# Reading a Nanobody Interface with Excisionase

The target is excisionase from Providencia, or possibly one domain of it. Its site is largely helical, with contributions from a strand and loops near the start of the chain.

Target sequence: MKTVWIDEKSFLEMAQIGWIDYNNARLDDNKLLGIELPPRKKFPNHTYLKMTLADVTRFINDYNEAKKNQHD

Starting nanobody (VHH): QVQLVESGGGLVQAGGSLRLSCAASGRTSILNLFGWFRQAPGKERESVAAIIASTNSTHYADSVKGRFTISRDNSKNTVYLQMNSLKPEDTAVYYCAAIFRSSYPGGPAYVYWGQGTQVTVSS

The predicted pose of the binder on its target:
């Protein structure tokens, strides 16, 4: 099924996630605050990996909820 | 809190056109993205178009490329979807979505959804 694709740079900007924390999560358990990062896909002739907009919006919602459940 | 209000849906014959609008109101922060999703009966919600605020780049699902155009009015936090050459398979409830972020680095980002507007394309 065809859909909208967003690159990693745009994803991190929108989710307000730093590259260091992101790369560490991808190399470890693929999660931030227990929330699975969006699946990535490499397209021919594209420099950057991409994620579906649906997965990005779902991740941002879940990630924001996880941040709210954290206490100092 | 941000509210998104869609308008412009309706009934149209195949081959026709409609223009959807979505206005964001309330305490808006920095816009990251406007997008349009749709959901047909018995199907999962799917994204059809998006515009990224930092680059003004537009992105489309292949099923709507060349027929739909997303655009925005920067001064009013408003996004539009021009839908041309409509087909019966475009029949769905269309939802506006927006991603806003806080003004400070590392702050939260939020996804907001509109209530949806029905688009019905008769054969």

Every structure and outcome here reflects a computer prediction of the interface, and none comes from an experiment. Numbering runs sequentially along each chain and follows no antibody scheme. Each replacement is made in the binder and judged against the running best, initially the starting design.

## The CDR3 loop

Q: What does adding a negative charge with P108E do?

A: Predicted binding stays about the same. Like the proline, binder Glu108 only grazes target Gln16, Asn64 and Lys67, forming no steady salt bridge with the lysine. The replacement is not kept.

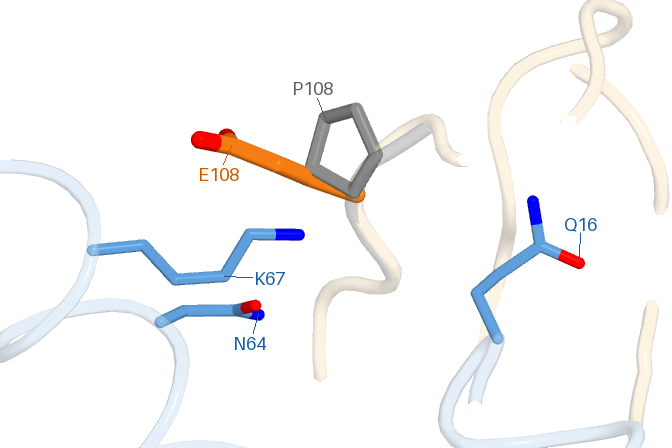
P108E, with the old side chain gray, the new one orange, and target Gln16, Asn64 and Lys67 blue. Throughout, dashed lines are the polar contacts of just the one model drawn; the text counts only contacts that most of the models share.

Q: How does I99L, which moves a side-chain branch, fare?

A: The variant is expected to be a weaker binder. Binder Ile99 rests against target Met14 and Ile60, whereas leucine keeps only Met14, and CDR1 also loses contacts. Since the two side chains are similarly hydrophobic, shape probably matters here.

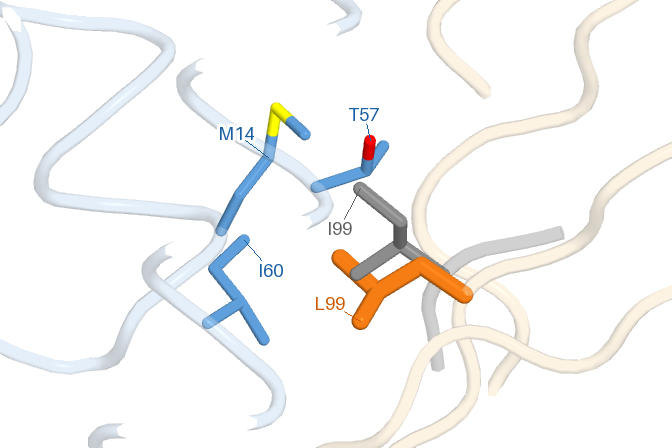
I99L beside target Met14, Thr57 and Ile60.

Q: What follows when P108G frees the backbone from its proline ring?

A: Little change in binding is expected. The proline's light contacts give way to a hydrogen bond from the binder's Gly108 backbone to target Gln16, but binder Gly107 loses its own bond to that residue. The exchange may roughly cancel, and proline stays.

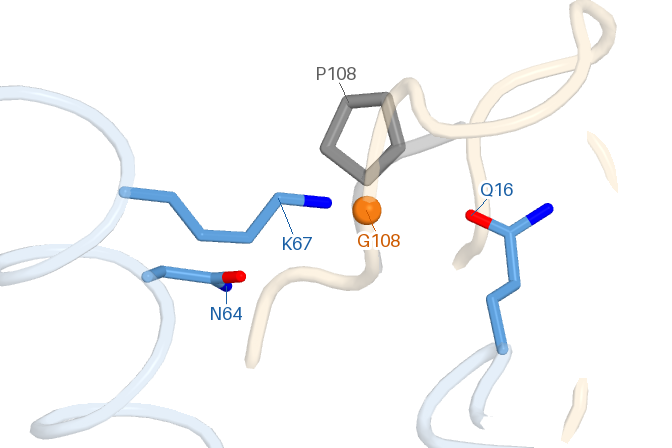
P108G near target Gln16, Asn64 and Lys67.

Q: Does removing an aromatic ring with Y104I matter?

A: This is expected to be a comparable binder. Tyrosine and isoleucine both merely brush target Gln16, which suggests the ring contributes little. Binder Ser102 gains a backbone hydrogen bond to that glutamine, but the running best is unchanged.

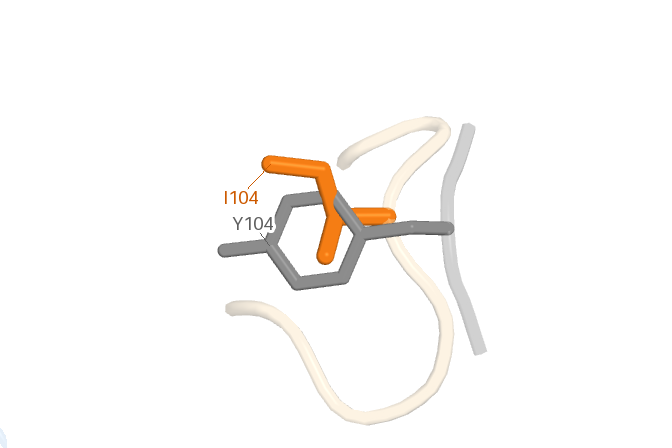
Y104I, with no target residue near enough to draw.

Q: What comes of lengthening a hydrophobic side chain with V111L?

A: A weaker binder is expected. Binder Val111 lies against target Thr57 and Ile60, while leucine holds only Thr57. Binder Ile99 also loses target Ile60, so poorer packing on this helix may outweigh the contacts gained elsewhere.

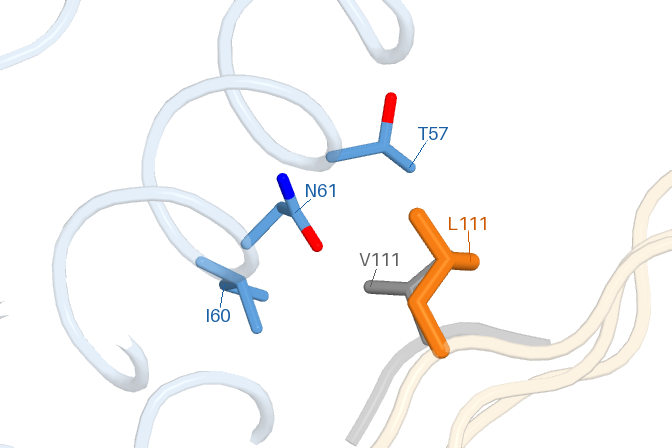
V111L alongside target Thr57, Ile60 and Asn61.

## Around target Glu13, Met14 and Gln16

Q: What happens when N32Q extends an amide side chain in CDR1?

A: The result is expected to be a stronger binder and becomes the running best. Binder Asn32 hydrogen-bonds to the backbone of target Met14; glutamine bonds to the backbone of target Glu13 instead, still leaning on Met14. Its extra carbon may place the amide more comfortably.

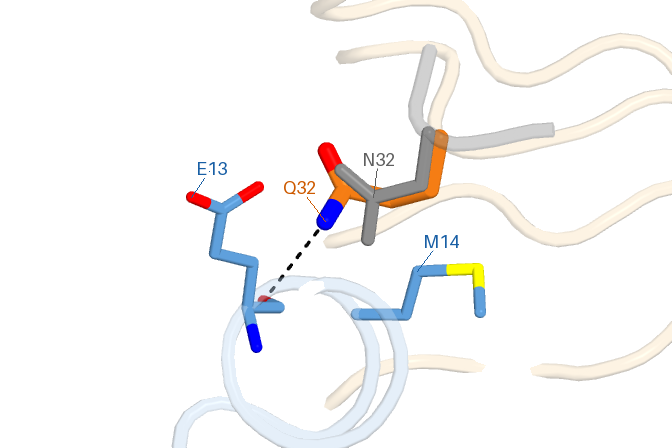
N32Q with target Glu13 and Met14.

Q: How does the design respond to S54G in CDR2?

A: Expected binding is much as before. Binder Ser54 hydrogen-bonds to target Glu13, and glycine makes no lasting contact. That bond may be worth little because water competes for both partners. Serine is retained.

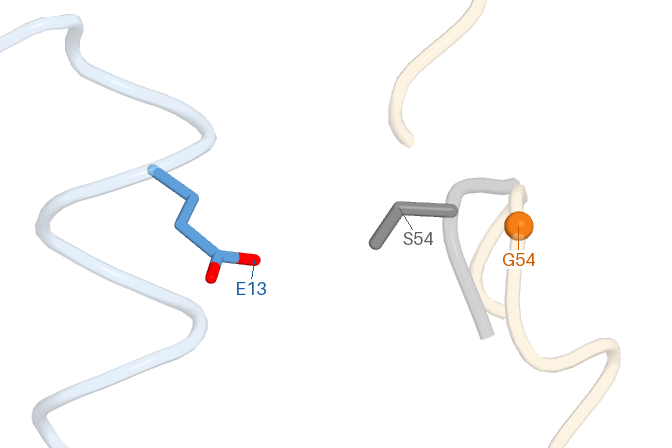
S54G next to target Glu13.

Q: What does an aromatic ring bring to CDR1 in Q32F?

A: It gives what is expected to be a far weaker binder. Phenylalanine lies against target Glu13, Met14 and Gln16 but cannot make glutamine's hydrogen bond to the Glu13 backbone. A rigid, nonpolar ring probably suits this partly polar spot poorly, despite touching more of it.

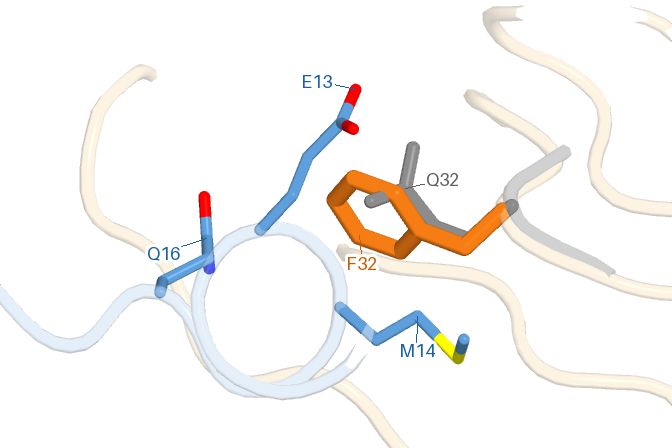
Q32F among target Glu13, Met14 and Gln16.

Q: What is the effect of R101Y in CDR3?

A: A much weaker binder is predicted. Binder Arg101 rests on target Gln16, but the tyrosine variant cannot be placed reliably on the target, so its contacts are unknown. Arginine's flexibility or charge may be needed.

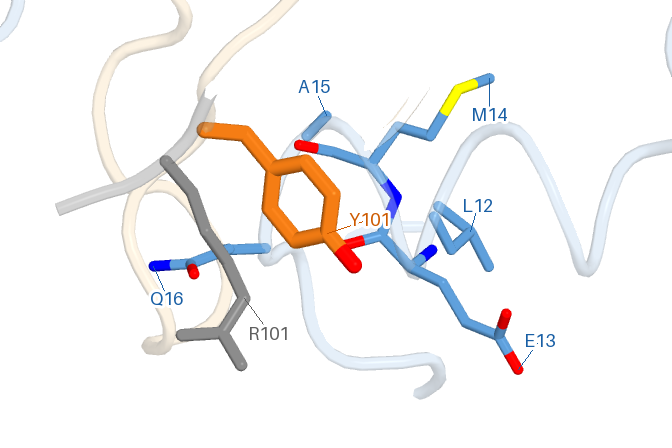
R101Y, laid onto the earlier design's pose, with target Leu12, Glu13, Met14, Ala15 and Gln16.

## The middle of CDR3 and the CDR1 loop

Q: How does P108L, a larger hydrophobic residue in CDR3, compare?

A: It is expected to bind about equally well and is not kept. Proline only skims target Asn64 and Lys67, whereas leucine settles against both and target Lys68. Covering these polar, flexible side chains apparently earns little.

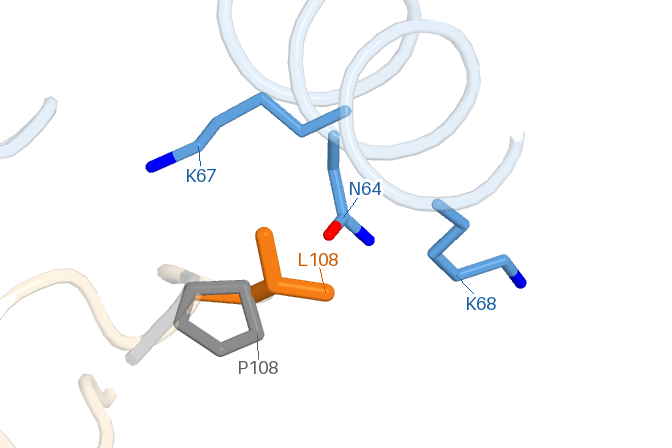
P108L beside target Asn64, Lys67 and Lys68.

Q: What results from exchanging isomers in CDR1 with L33I?

A: This variant is expected to be a far weaker binder. Binder Leu33 bridges the hydrophobic target residues Met14 and Leu53, and with isoleucine no dependable arrangement of the complex emerges. Branching nearer the backbone may spoil that fit.

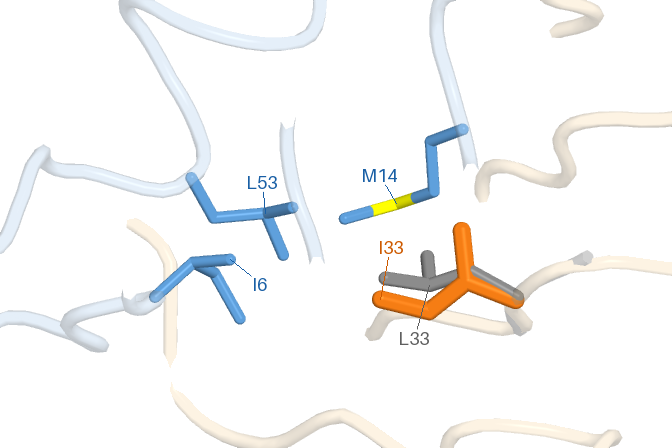
L33I with target Ile6, Met14 and Leu53.

Q: What happens when G106L adds a side chain to CDR3?

A: Predicted binding hardly moves. Binder Gly106 is in faint contact with target Gln16 and Lys67, while leucine reaches target Ile17. The new hydrophobic contact brings no clear benefit, and glycine stays.

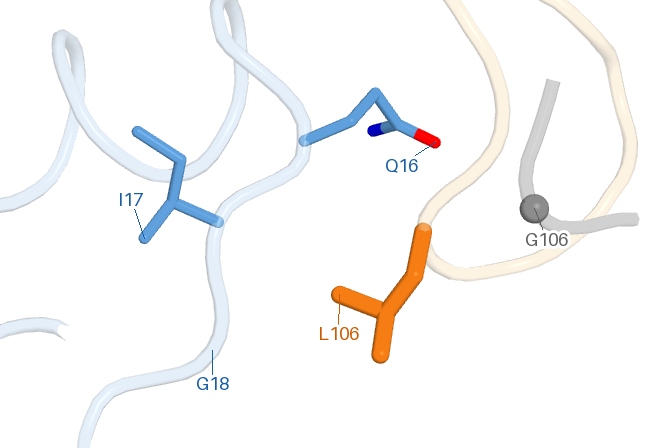
G106L near target Gln16, Ile17 and Gly18.

Q: How does a branched, nonpolar residue fare in CDR1 with Q32I?

A: A far weaker binder is expected. Isoleucine still touches target Met14 but loses the hydrogen bond to the target's Glu13 backbone, and binder Leu33 comes away from target Leu53. As with phenylalanine, nonpolar bulk seems hard to accommodate here.

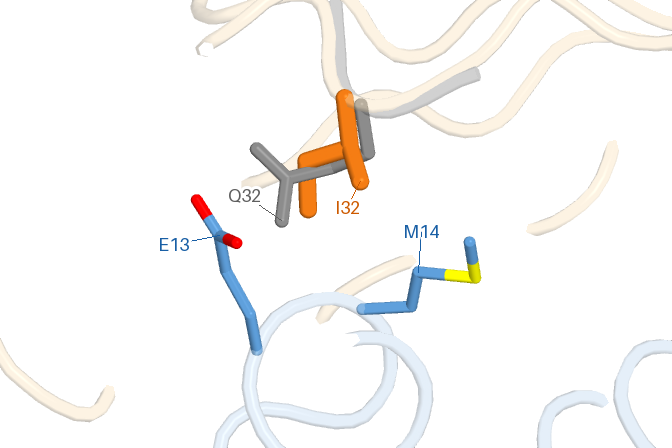
Q32I beside target Glu13 and Met14.

Q: What if Q32G removes that side chain altogether?

A: The glycine variant is expected to be a stronger binder, and it becomes the running best. It gives up glutamine's hydrogen bond and scarcely meets target Met14. However, binder Ile99 and Arg101 gain packing against that methionine, and the binder's Gly107 backbone bonds to target Lys67. Glycine may leave room for CDR3 to settle closer.

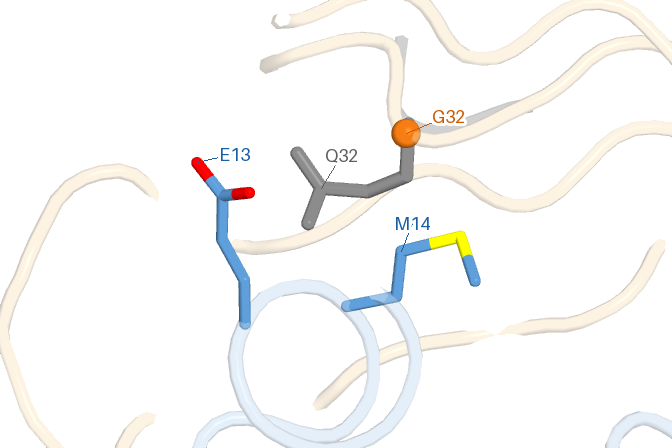
Q32G with target Glu13 and Met14.

Q: With binder Gly32 in place, what does shortening its neighbour through L33V do?

A: The prediction is a much weaker binder. Leucine spans target Met14 and Leu53, whereas the valine variant has no trustworthy placement. Valine, like isoleucine, branches close to the backbone, so both results suggest a need for leucine's shape.

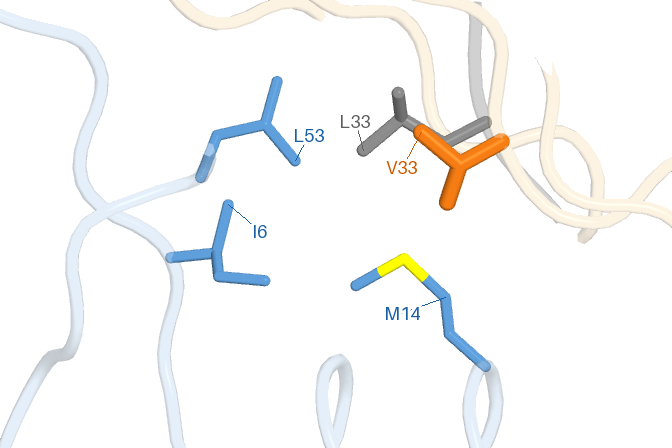
L33V near target Ile6, Met14 and Leu53.

## Along CDR3 and the edge of CDR1

Q: What does one extra carbon do in the CDR3 replacement V111I?

A: It is expected to make a weaker binder. Binder Val111 now contacts target Thr57, Ile60 and Asn61, and isoleucine loses Ile60. Leucine loses the same contact, suggesting that larger side chains sit badly against this helix.

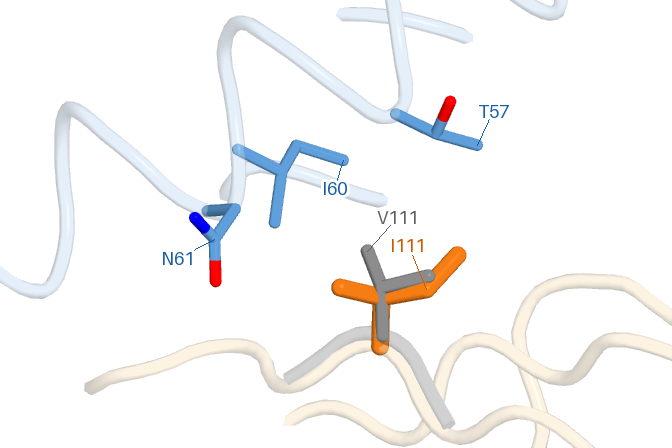
V111I alongside target Thr57, Ile60 and Asn61.

Q: Does adding a hydroxyl in CDR1 with F34Y change anything?

A: Essentially no change in binding is predicted. Neither ring makes sustained contact with the target, so the hydroxyl presumably has no partner there. Phenylalanine is retained.

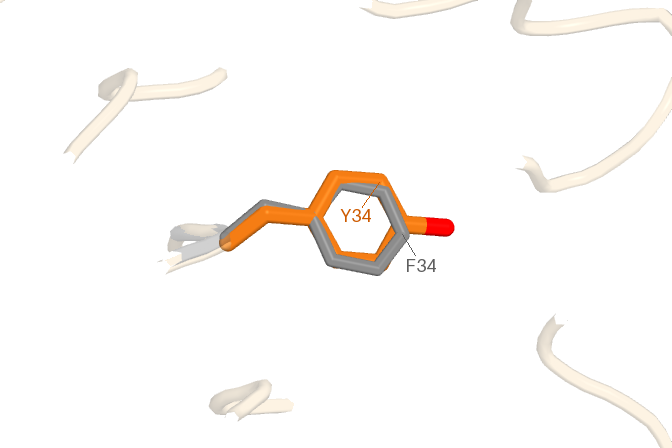
F34Y, with no target residue close enough to show.

Q: How does trimming a CDR3 side chain with I99V turn out?

A: The design is expected to be a weaker binder. Valine touches target Met14 and Ile60 just as isoleucine does, so the contacts do not explain the result. It may fill the space less completely.

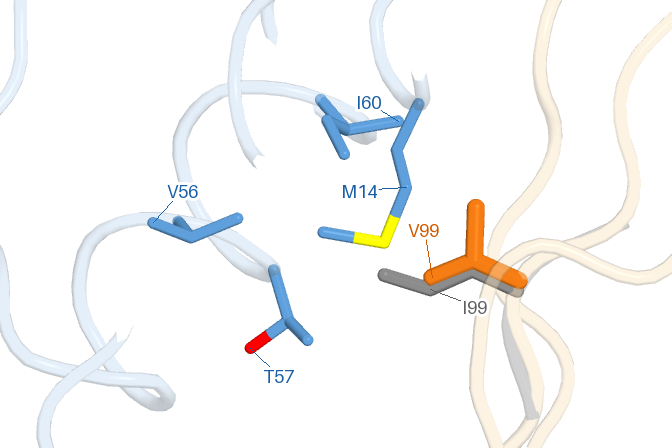
I99V among target Met14, Val56, Thr57 and Ile60.

Q: What does G106L do when the running best carries Gly32?

A: Here a weaker binder is expected. The binder's Gly106 backbone now hydrogen-bonds to target Lys67; leucine loses that bond and only grazes target Gln16, while binder Arg101 leaves target Met14. The same replacement is neutral in the Gln32 binder, probably because those contacts are not there to lose.

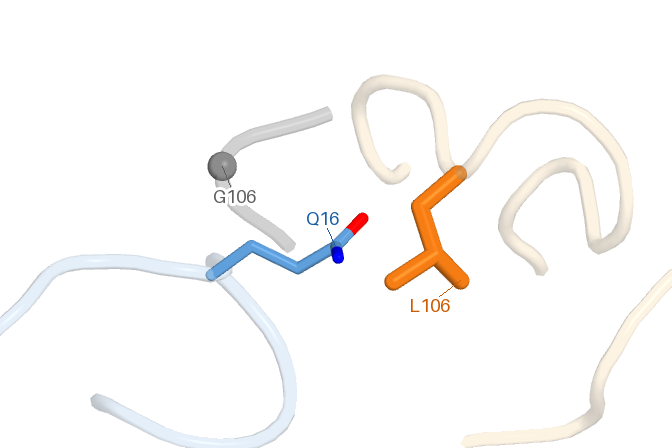
G106L near target Gln16, with the old binder laid onto the new pose.

## The whole interface

The best design overall differs from the start only by N32G, reached by way of glutamine. It is expected to be a far stronger binder than the starting nanobody, although confidence in its modelled interface is moderate.

Final sequence: QVQLVESGGGLVQAGGSLRLSCAASGRTSILGLFGWFRQAPGKERESVAAIIASTNSTHYADSVKGRFTISRDNSKNTVYLQMNSLKPEDTAVYYCAAIFRSSYPGGPAYVYWGQGTQVTVSS

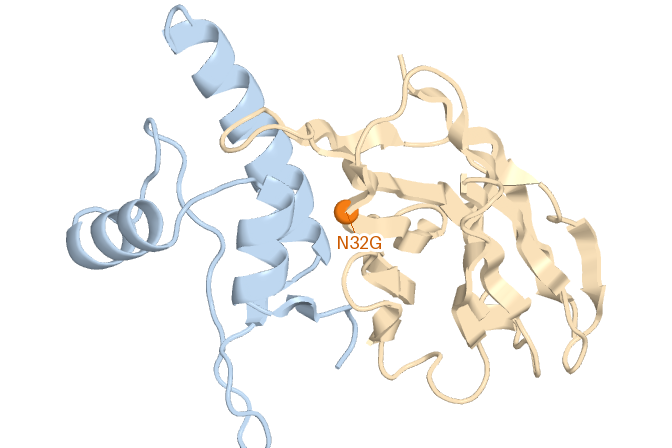
The final complex, with the target pale blue, the binder pale orange and the N32G position marked by orange spheres.

The predictions favor closely fitted hydrophobic side chains at three binder positions: Leu33 against target Met14 and Leu53, Ile99 against target Met14 and Ile60, and Val111 against target Thr57, Ile60 and Asn61. At binder position 32 they favor glycine, followed by a glutamine that can reach the target backbone.

Around this core, they favor keeping binder Arg101 against target Glu13, Met14 and Gln16, and binder Gly106 where its backbone bonds to target Lys67. Binder Ser102, Gly107 and Tyr110 add further contacts, as do framework residues Phe37, Ser47, Ala61 and Asp62, but their preferences are untested. The replacements tried at binder positions 34, 54, 104 and 108 make little difference.

The changes to avoid in the binder, on these predictions, are nonpolar bulk at 32, tyrosine at 101, leucine at 106 alongside Gly32, and even small shifts in length or branching at 33, 99 and 111.